Scientist: The site on this HTH crp-type domain-containing protein from Methylobacterium platani mixes greasy leucines and valines with charged side chains and exposed backbone. How does a minibinder cover the grease without stranding the polar groups?

The target is: MGRRSAGASVAHLFCELYLKLEVVGLARDHTYQLPLTQQDVGDARGLSNVHVNRVLRDLRESGLISWRRGGLEITDWQELAKLCDFDPTYLHLDRGAT

The starting binder is: GPEEEEAARKFDELLEKALKEPTPEHLRELEELARSIPRRFPNSPELRSKLVAGLVKAIVVFSRAR

Folding the sequences together gives this model.
Amino acid sequence: MGRRSAGASVAHLFCELYLKLEVVGLARDHTYQLPLTQQDVGDARGLSNVHVNRVLRDLRESGLISWRRGGLEITDWQELAKLCDFDPTYLHLDRGAT
Amino acid sequence: GPEEEEAARKFDELLEKALKEPTPEHLRELEELARSIPRRFPNSPELRSKLVAGLVKAIVVFSRAR
Repeated sequence: MGRRSAGASVAHLFCELYLKLEVVGLARDHTYQLPLTQQDVGDARGLSNVHVNRVLRDLRESGLISWRRGGLEITDWQELAKLCDFDPTYLHLDRGAT
Repeated sequence: GPEEEEAARKFDELLEKALKEPTPEHLRELEELARSIPRRFPNSPELRSKLVAGLVKAIVVFSRAR
């Protein structure tokens, strides 16, 4: 029942992608290439095309992301991470710290 | 050059493995190679774009499997 909202689910994917790319040196400044369609994002999070399009519009209009020409920018990291209750500390193990 | 092409072929091989069988081990192998390649070939924007596109796809596929 009480699953993460659709907006939080998509936000979490964008935050996770950023950190995983950043730790391997392939993203910086909260910006990365995202060569996916909106349908691909919906499929990844179990959302219909209509629902994911609405979610993405809302994230963009709230000033949290910009997604154009295959590039995704997280324009407000703190607010996007807050929306999905994202905790980046769980990824420190993947950065090669023992 | 030929070293860049071999690195690209190795990345494609690991990417195909990760997409076909999305396990943490296969994703980790792909990520390790992707970490090393930009250091070895810092002036290859085509290779960098390939790495990002492949990793994004693999991470998304791995995310679906969960």

Colleague: We can compare each step's edits with the incumbent, the best design so far. Every structure and binding effect here is computed, with none measured. Initially, the binder's third helix lies along target Leu17, Leu21, Leu26, Leu36 and Ala44, while its second reaches target Lys20 and Val24.

Scientist: What happens with Val52→Arg and Leu55→Ala in the binder?

Colleague: The pair is predicted to be severely damaging. In the incumbent, these third-helix residues cover target Leu26, Gln33 and Leu21. The variant has no reliable pose, so I can only infer that adding a long charged group while removing hydrophobic bulk spoils the fit.

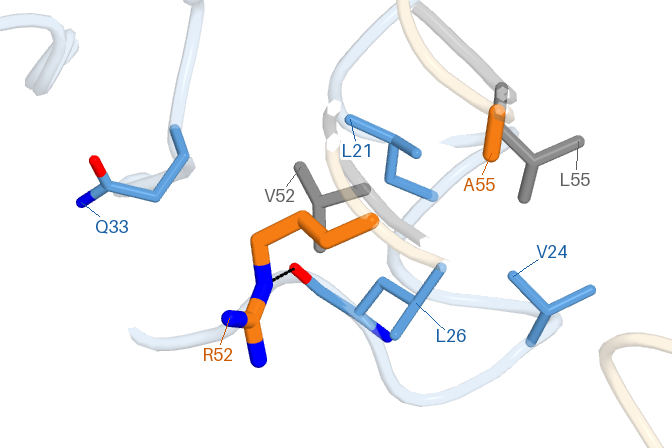
Val52→Arg and Leu55→Ala near target Leu21, Leu26 and Gln33, with old side chains gray, new ones orange and target residues blue. These views use one predicted model apiece and draw its polar contacts as dashes; the text goes by what most predictions agree on, which may be fewer bonds.

Scientist: And Glu31→Asp, Val60→Thr and Arg64→Gly?

Colleague: They are predicted to be damaging. On the second helix, the shorter Asp31 loses the salt bridge to target Lys20. Thr60 shifts from target Ala44 to Leu13 and Leu36, and Gly64 only grazes Ala44. A new hydrogen bond from binder Ser63 to target Glu16 apparently cannot compensate.

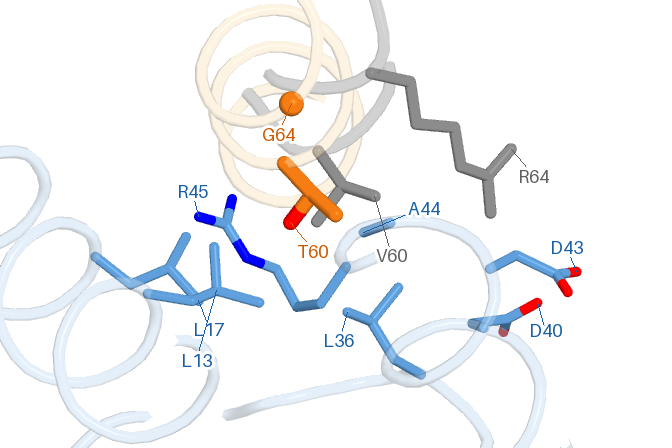
Val60→Thr and Arg64→Gly near target Leu13, Leu36 and Ala44.

Scientist: What about Arg48→Ile, Ser49→Tyr, Val52→Tyr and Arg64→Met?

Colleague: This step is predicted to be very damaging. Tyr52 adds a hydrogen bond to the target's Leu26 backbone, but Ile48 cannot replace arginine's bond to the Gly25 backbone, and binder Arg35 loses its bond to the Val23 backbone. Tyr49 merely brushes target Pro35, and Met64 stays against Ala44. The lost bonds may outweigh the gain.

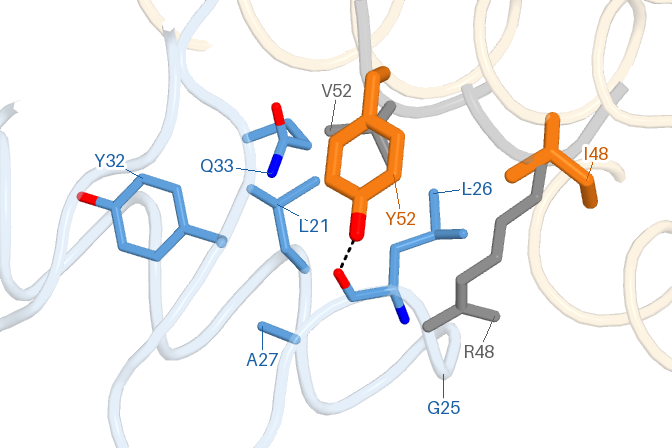
Val52→Tyr and Arg48→Ile near target Gly25, Leu26, Tyr32 and Gln33.

Scientist: How do Pro24→Lys and Val52→Asn fare?

Colleague: They are predicted to be advantageous, and this design becomes the incumbent. Asn52 trades valine's packing for a hydrogen bond to the target's Gln33 backbone, and a small amide plausibly suits that exposed strand. Binder Val56 gains target Leu21, although Arg35 loses its backbone bond. Lys24, on the second helix, makes no lasting contact here, but its contribution cannot be separated.

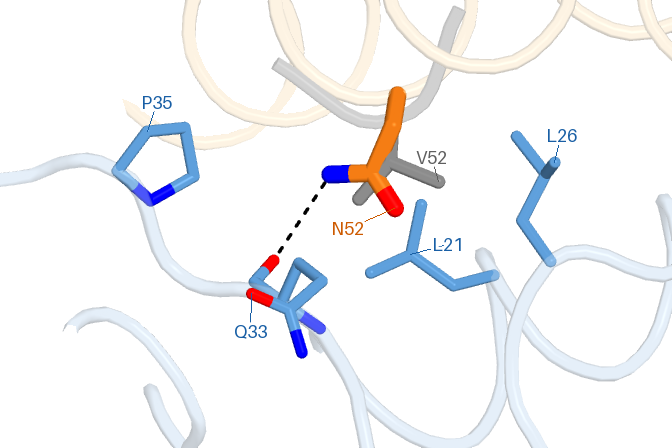
Val52→Asn near target Leu26, Gln33 and Pro35.

Scientist: From there, Arg35→Leu, Leu55→Ile, Val56→Thr and Arg66→Leu?

Colleague: The set is predicted to be heavily damaging. Ile55 loses target Val24, and Thr56 loses Leu21 while putting a hydroxyl among hydrophobic neighbours. Leu35 still rests on target Val24, and the binder's terminal residue 66 remains free. Thinner coverage of the greasy patch is a likely cause.

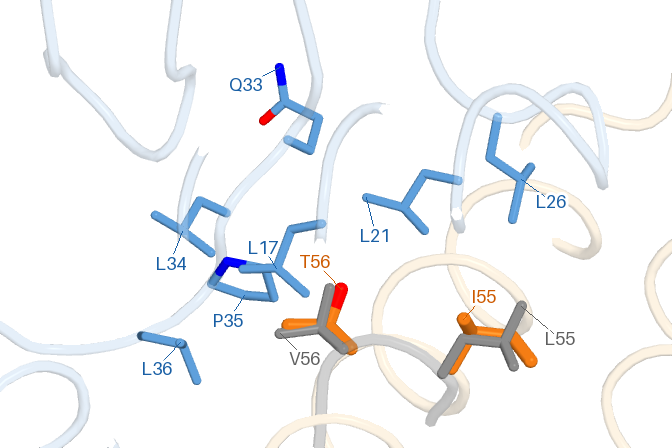
Val56→Thr and Leu55→Ile near target Leu21, Pro35 and Leu36.

Scientist: Suppose we take Leu51→Val and Ser63→Trp?

Colleague: That is predicted to be damaging. Residue 51 skims target Leu26 either way. Trp63 exchanges serine's hydrogen bond with target Arg45 for bonding and packing with Glu16, while binder Arg64 leaves target Ala44. The bulky ring may displace this end of the third helix.

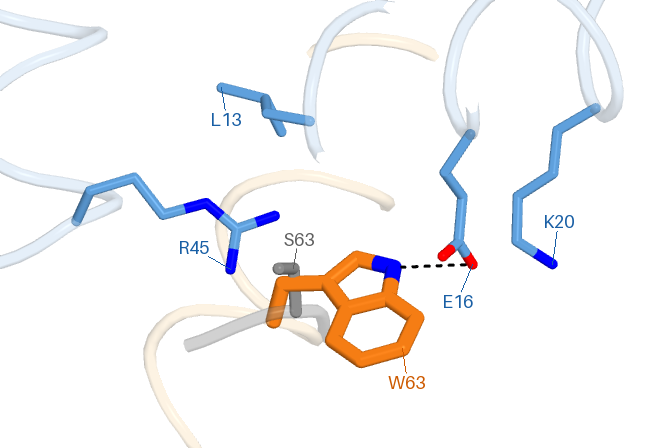
Ser63→Trp near target Glu16 and Arg45.

Scientist: What do Asn52→Tyr and Arg66→Lys do?

Colleague: They are predicted to be strongly damaging. Tyr52 gives up the bond to the target's Gln33 backbone for one to Leu26, and lies against Tyr32. Meanwhile binder Arg48 loses target Gly25, and Val56 loses Leu21. Residue 66 stays out of contact, so I suspect the ring disturbs its neighbours.

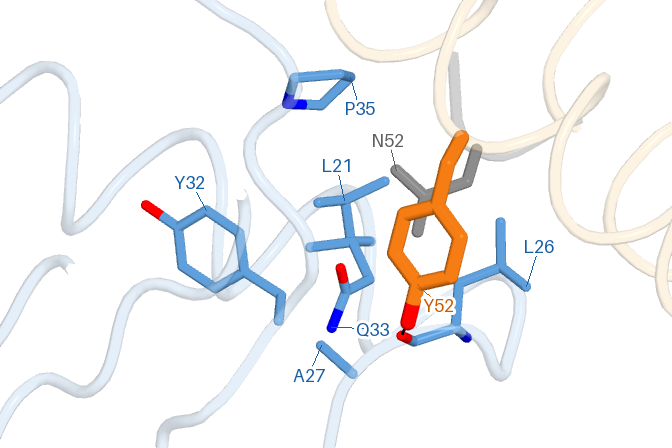
Asn52→Tyr near target Leu26, Tyr32 and Gln33.

Scientist: And Leu51→Met, Leu55→Phe and Arg64→Lys?

Colleague: Together they are predicted to be damaging. Met51 now settles on target Leu26, Phe55 adds Lys20 to leucine's partners, and Lys64 keeps Ala44. Those contacts don't explain the decline; touching more surface need not mean fitting better.

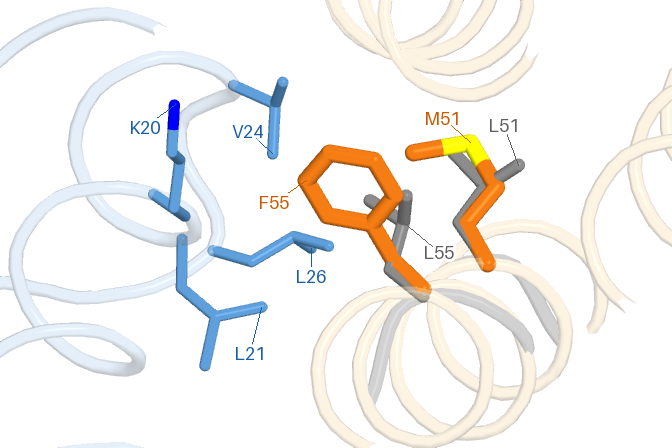
Leu55→Phe and Leu51→Met near target Lys20, Leu21, Val24 and Leu26.

Scientist: How about Leu27→Met, Arg48→Ile, Leu55→Glu and Ser63→Thr?

Colleague: This combination is predicted to be badly damaging. Glu55 abandons target Leu21 and Val24 for Leu26, and a carboxylate is costly to bury among such residues. Ile48 and Thr63 lose the hydrogen bonds to target Gly25 and Arg45, and Met27 loses a faint touch on Lys20. Any of these could contribute.

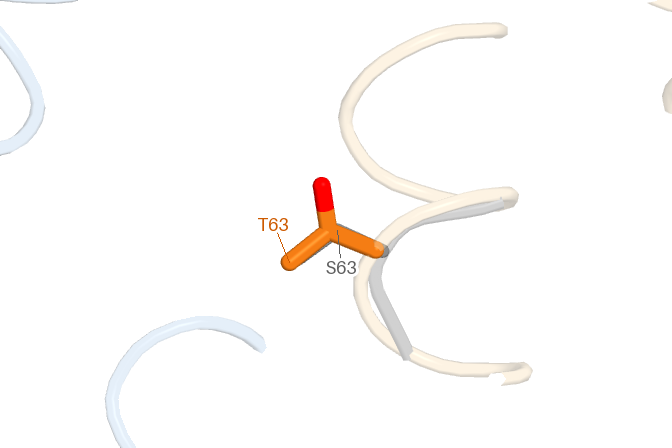
Ser63→Thr, with the old binder laid onto the new pose and no target residue near enough to draw.

Scientist: What comes of Glu31→Phe, Leu51→Phe and Val56→Ala?

Colleague: The result is predicted to be severely damaging, with no trustworthy pose to inspect. Phenylalanine cannot replace Glu31's salt bridge to target Lys20, and alanine offers less to target Leu21, Pro35 and Leu36. Residue 51, previously just grazing Leu26, also grows bulkier. Which matters most is unclear.

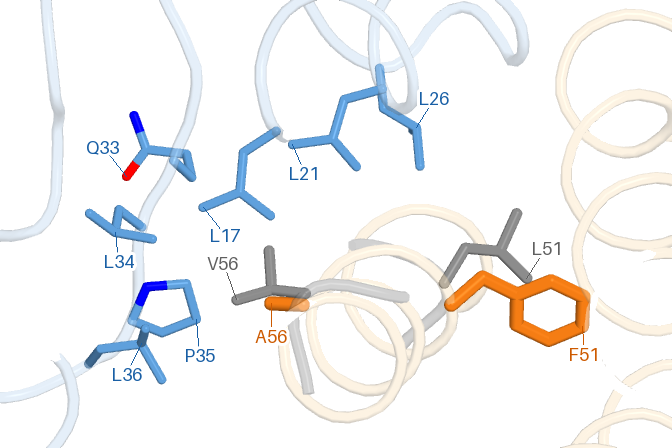
Val56→Ala and Leu51→Phe, laid onto the earlier design's pose near target Leu21, Leu26, Pro35 and Leu36.

Scientist: And Leu55→Gly, Ser63→Val and Arg66→Tyr?

Colleague: These are predicted to be deeply damaging, again without a dependable pose. Glycine removes the side chain covering target Leu21 and Val24 and tends to loosen helices, while valine lacks the hydroxyl that bonded to target Arg45. Both are plausible causes; residue 66 had no contact to lose.

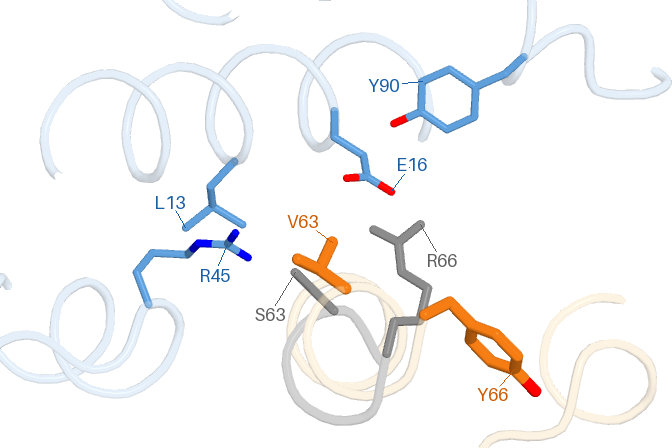
Ser63→Val and Arg66→Tyr near target Glu16, Arg45 and Tyr90.

Scientist: What of Arg48→Glu, Asn52→Val, Val56→Ala and Arg64→Met?

Colleague: They are predicted to be very damaging. Glu48 and Val52 still touch target Leu26, but neither can donate the side-chain hydrogen bonds that reached the Gly25 and Gln33 backbone. Ala56 scarcely reaches target Leu36, and Met64 keeps Ala44. New packing by binder Leu51 and Ala53 seems a poor substitute.

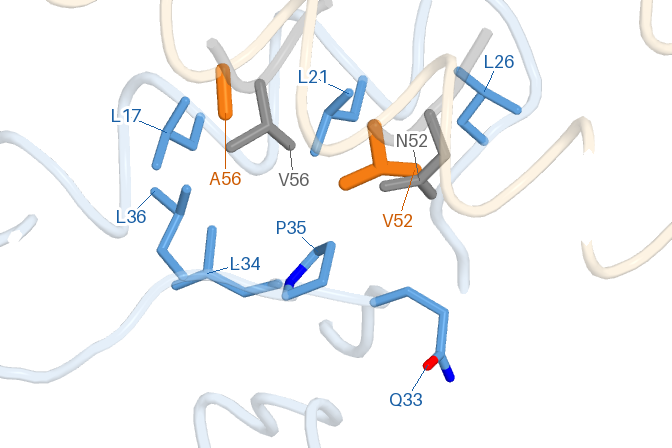
Val56→Ala and Asn52→Val near target Leu26, Gln33 and Leu36.

Scientist: Take the binder's Lys20→Arg, Glu31→Arg, Lys50→Ile and Asn52→Ile.

Colleague: That step is predicted to be damaging. Arg31 puts a positive charge beside target Lys20, probably turning attraction into repulsion. Ile52 lies against target Leu26 and Gln33 without the backbone bond. Binder residues 20 and 50 stay clear of the target.

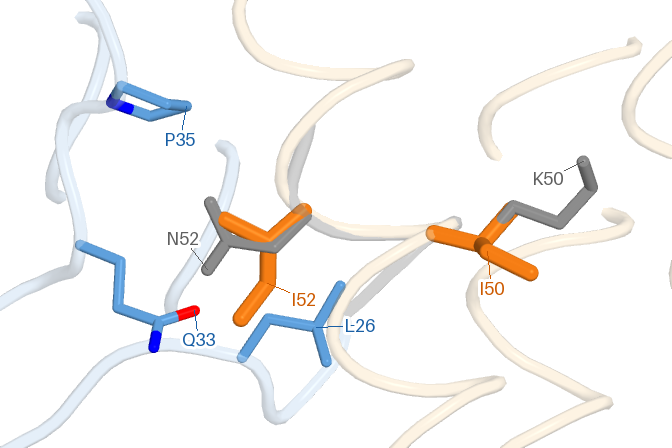
Asn52→Ile and Lys50→Ile near target Leu26, Gln33 and Pro35.

Scientist: What about Leu27→Tyr, Ala34→Leu, Leu55→Val and Arg66→Asp?

Colleague: They are predicted to be damaging. Leu34 leans from the second helix onto target Val24, but the shorter Val55 loses it. Tyr27 and Asp66 add no firm contact. Although binder Arg35 regains its backbone bond, the Glu31 salt bridge and Ser63 hydrogen bond disappear, which may account for the decline.

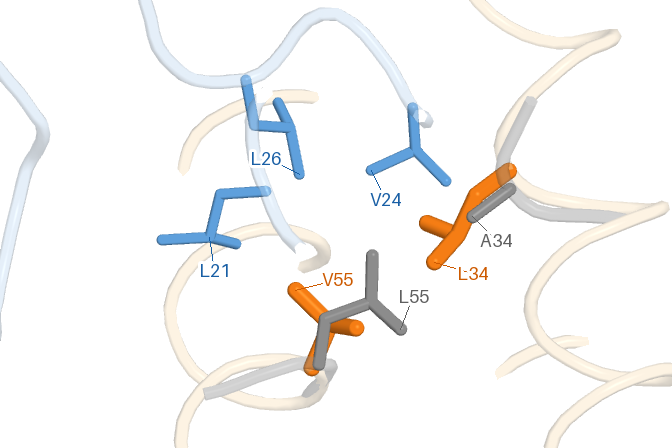
Leu55→Val and Ala34→Leu near target Leu21, Val24 and Leu26.

Scientist: And Ser49→Gln, Ser63→Asp and Arg66→Gln?

Colleague: The trio is predicted to be advantageous and gives a new incumbent. The contacts don't show why: Asp63 loses serine's bond to target Arg45 and sits near the like-charged Glu16, binder Val56 loses target Leu21, and neither glutamine engages. A more negative helix end might suit Arg45, but that is inference.

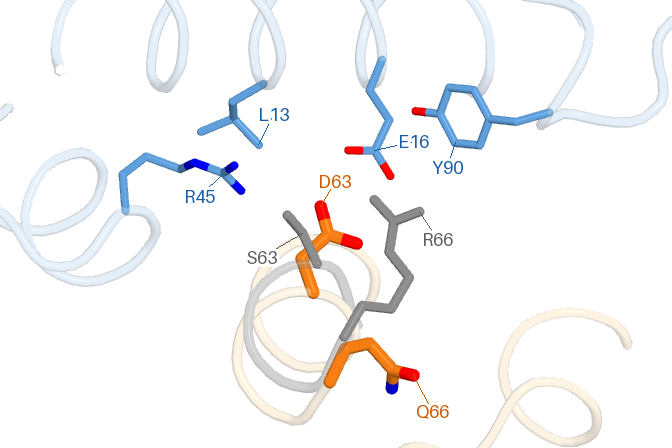
Ser63→Asp and Arg66→Gln near target Glu16, Arg45 and Tyr90.

Scientist: Building on that, Glu5→Val, Glu6→Ala, Leu33→Tyr and Pro38→Val?

Colleague: These are predicted to be advantageous, so they join the incumbent. On the second helix, Pro38 only skimmed target Val24 and Leu26, whereas Val38 nestles against Gly25 and Leu26. Binder Arg35 bonds to the target's Val23 backbone again, and Leu55 gains packing on Val24. Valine may fill this edge better, though the other edits, which make no steady contact, could also matter.

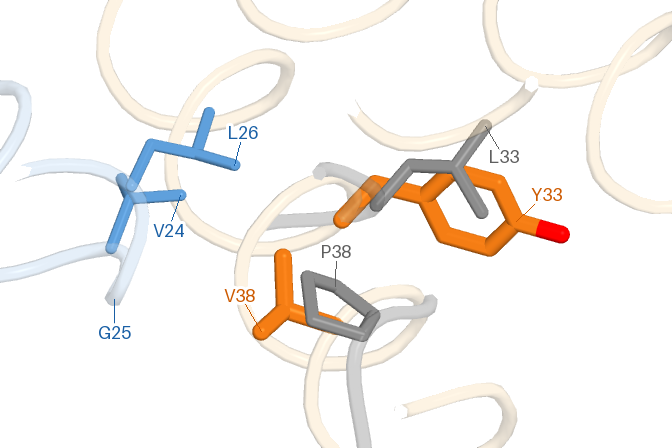
Pro38→Val and Leu33→Tyr near target Val24, Gly25 and Leu26.

Scientist: How do Asn52→Pro, Leu55→Tyr, Ile59→Gln and Phe62→Glu fare?

Colleague: They are predicted to be severely damaging. Pro52 loses the bond to target Gln33 and may strain the helix, and Tyr55 swaps target Val24 for Lys20. Gln59 keeps isoleucine's packing and bonds to target Lys20, but binder Glu31 loses its salt bridge there, and Arg48 its bond to Gly25. Glu62 makes no contact. The disruption appears widespread.

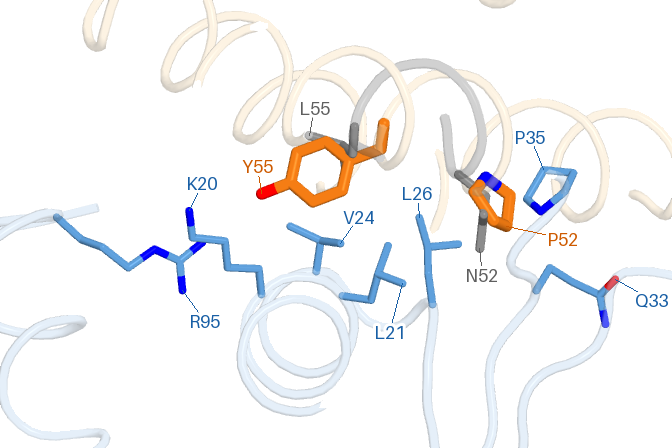
Leu55→Tyr and Asn52→Pro near target Lys20, Leu21, Val24 and Gln33.

Scientist: Which design is best overall?

Colleague: The incumbent carrying the Asn52, Asp63 and Val38 steps, with all their companion edits. It is predicted to be far better than the start, with a confidently modelled interface. In that model, binder Lys24 and Asp63 also form salt bridges with target Asp94 and Arg45.

Its sequence is: GPEEVAAARKFDELLEKALKEPTKEHLRELEEYARSIVRRFPNSPELRQKLNAGLVKAIVVFDRAQ

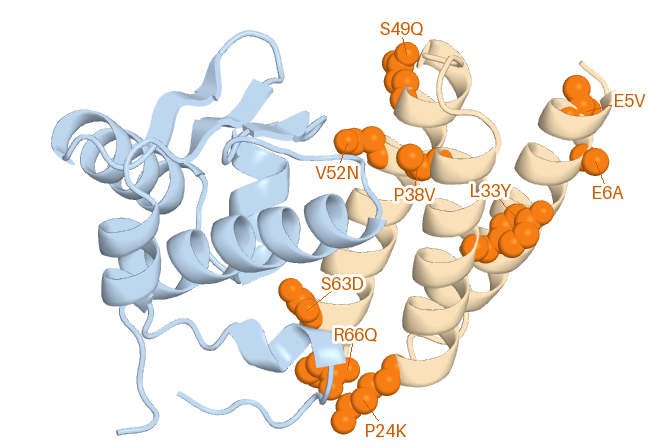
The final complex, with the target pale blue, the binder pale orange and side chains that differ from the start as orange spheres.

Scientist: So what does this target want from a binder?

Colleague: The predictions favor medium-sized hydrophobic side chains in the middle: binder Leu55 on target Leu21 and Val24, Val56 on Pro35 and Leu36, Ile59 on Leu17, Val60 on Ala44, and Val38 at the Gly25–Leu26 loop. Around them, they favor hydrogen-bond donors for exposed backbone, with binder Arg35, Arg48, Asn52 and Arg64 reaching target Val23, Gly25, Gln33 and Asp43. They also favor complementary charges, notably binder Glu31 against target Lys20, and perhaps Asp63 against Arg45.

Edits always come in groups here, so individual credit is uncertain. Still, the predictions argue against replacing Leu55, shrinking Val56, placing large rings at 52 or 63, removing Arg48's donor group, or losing the long acidic side chain at 31.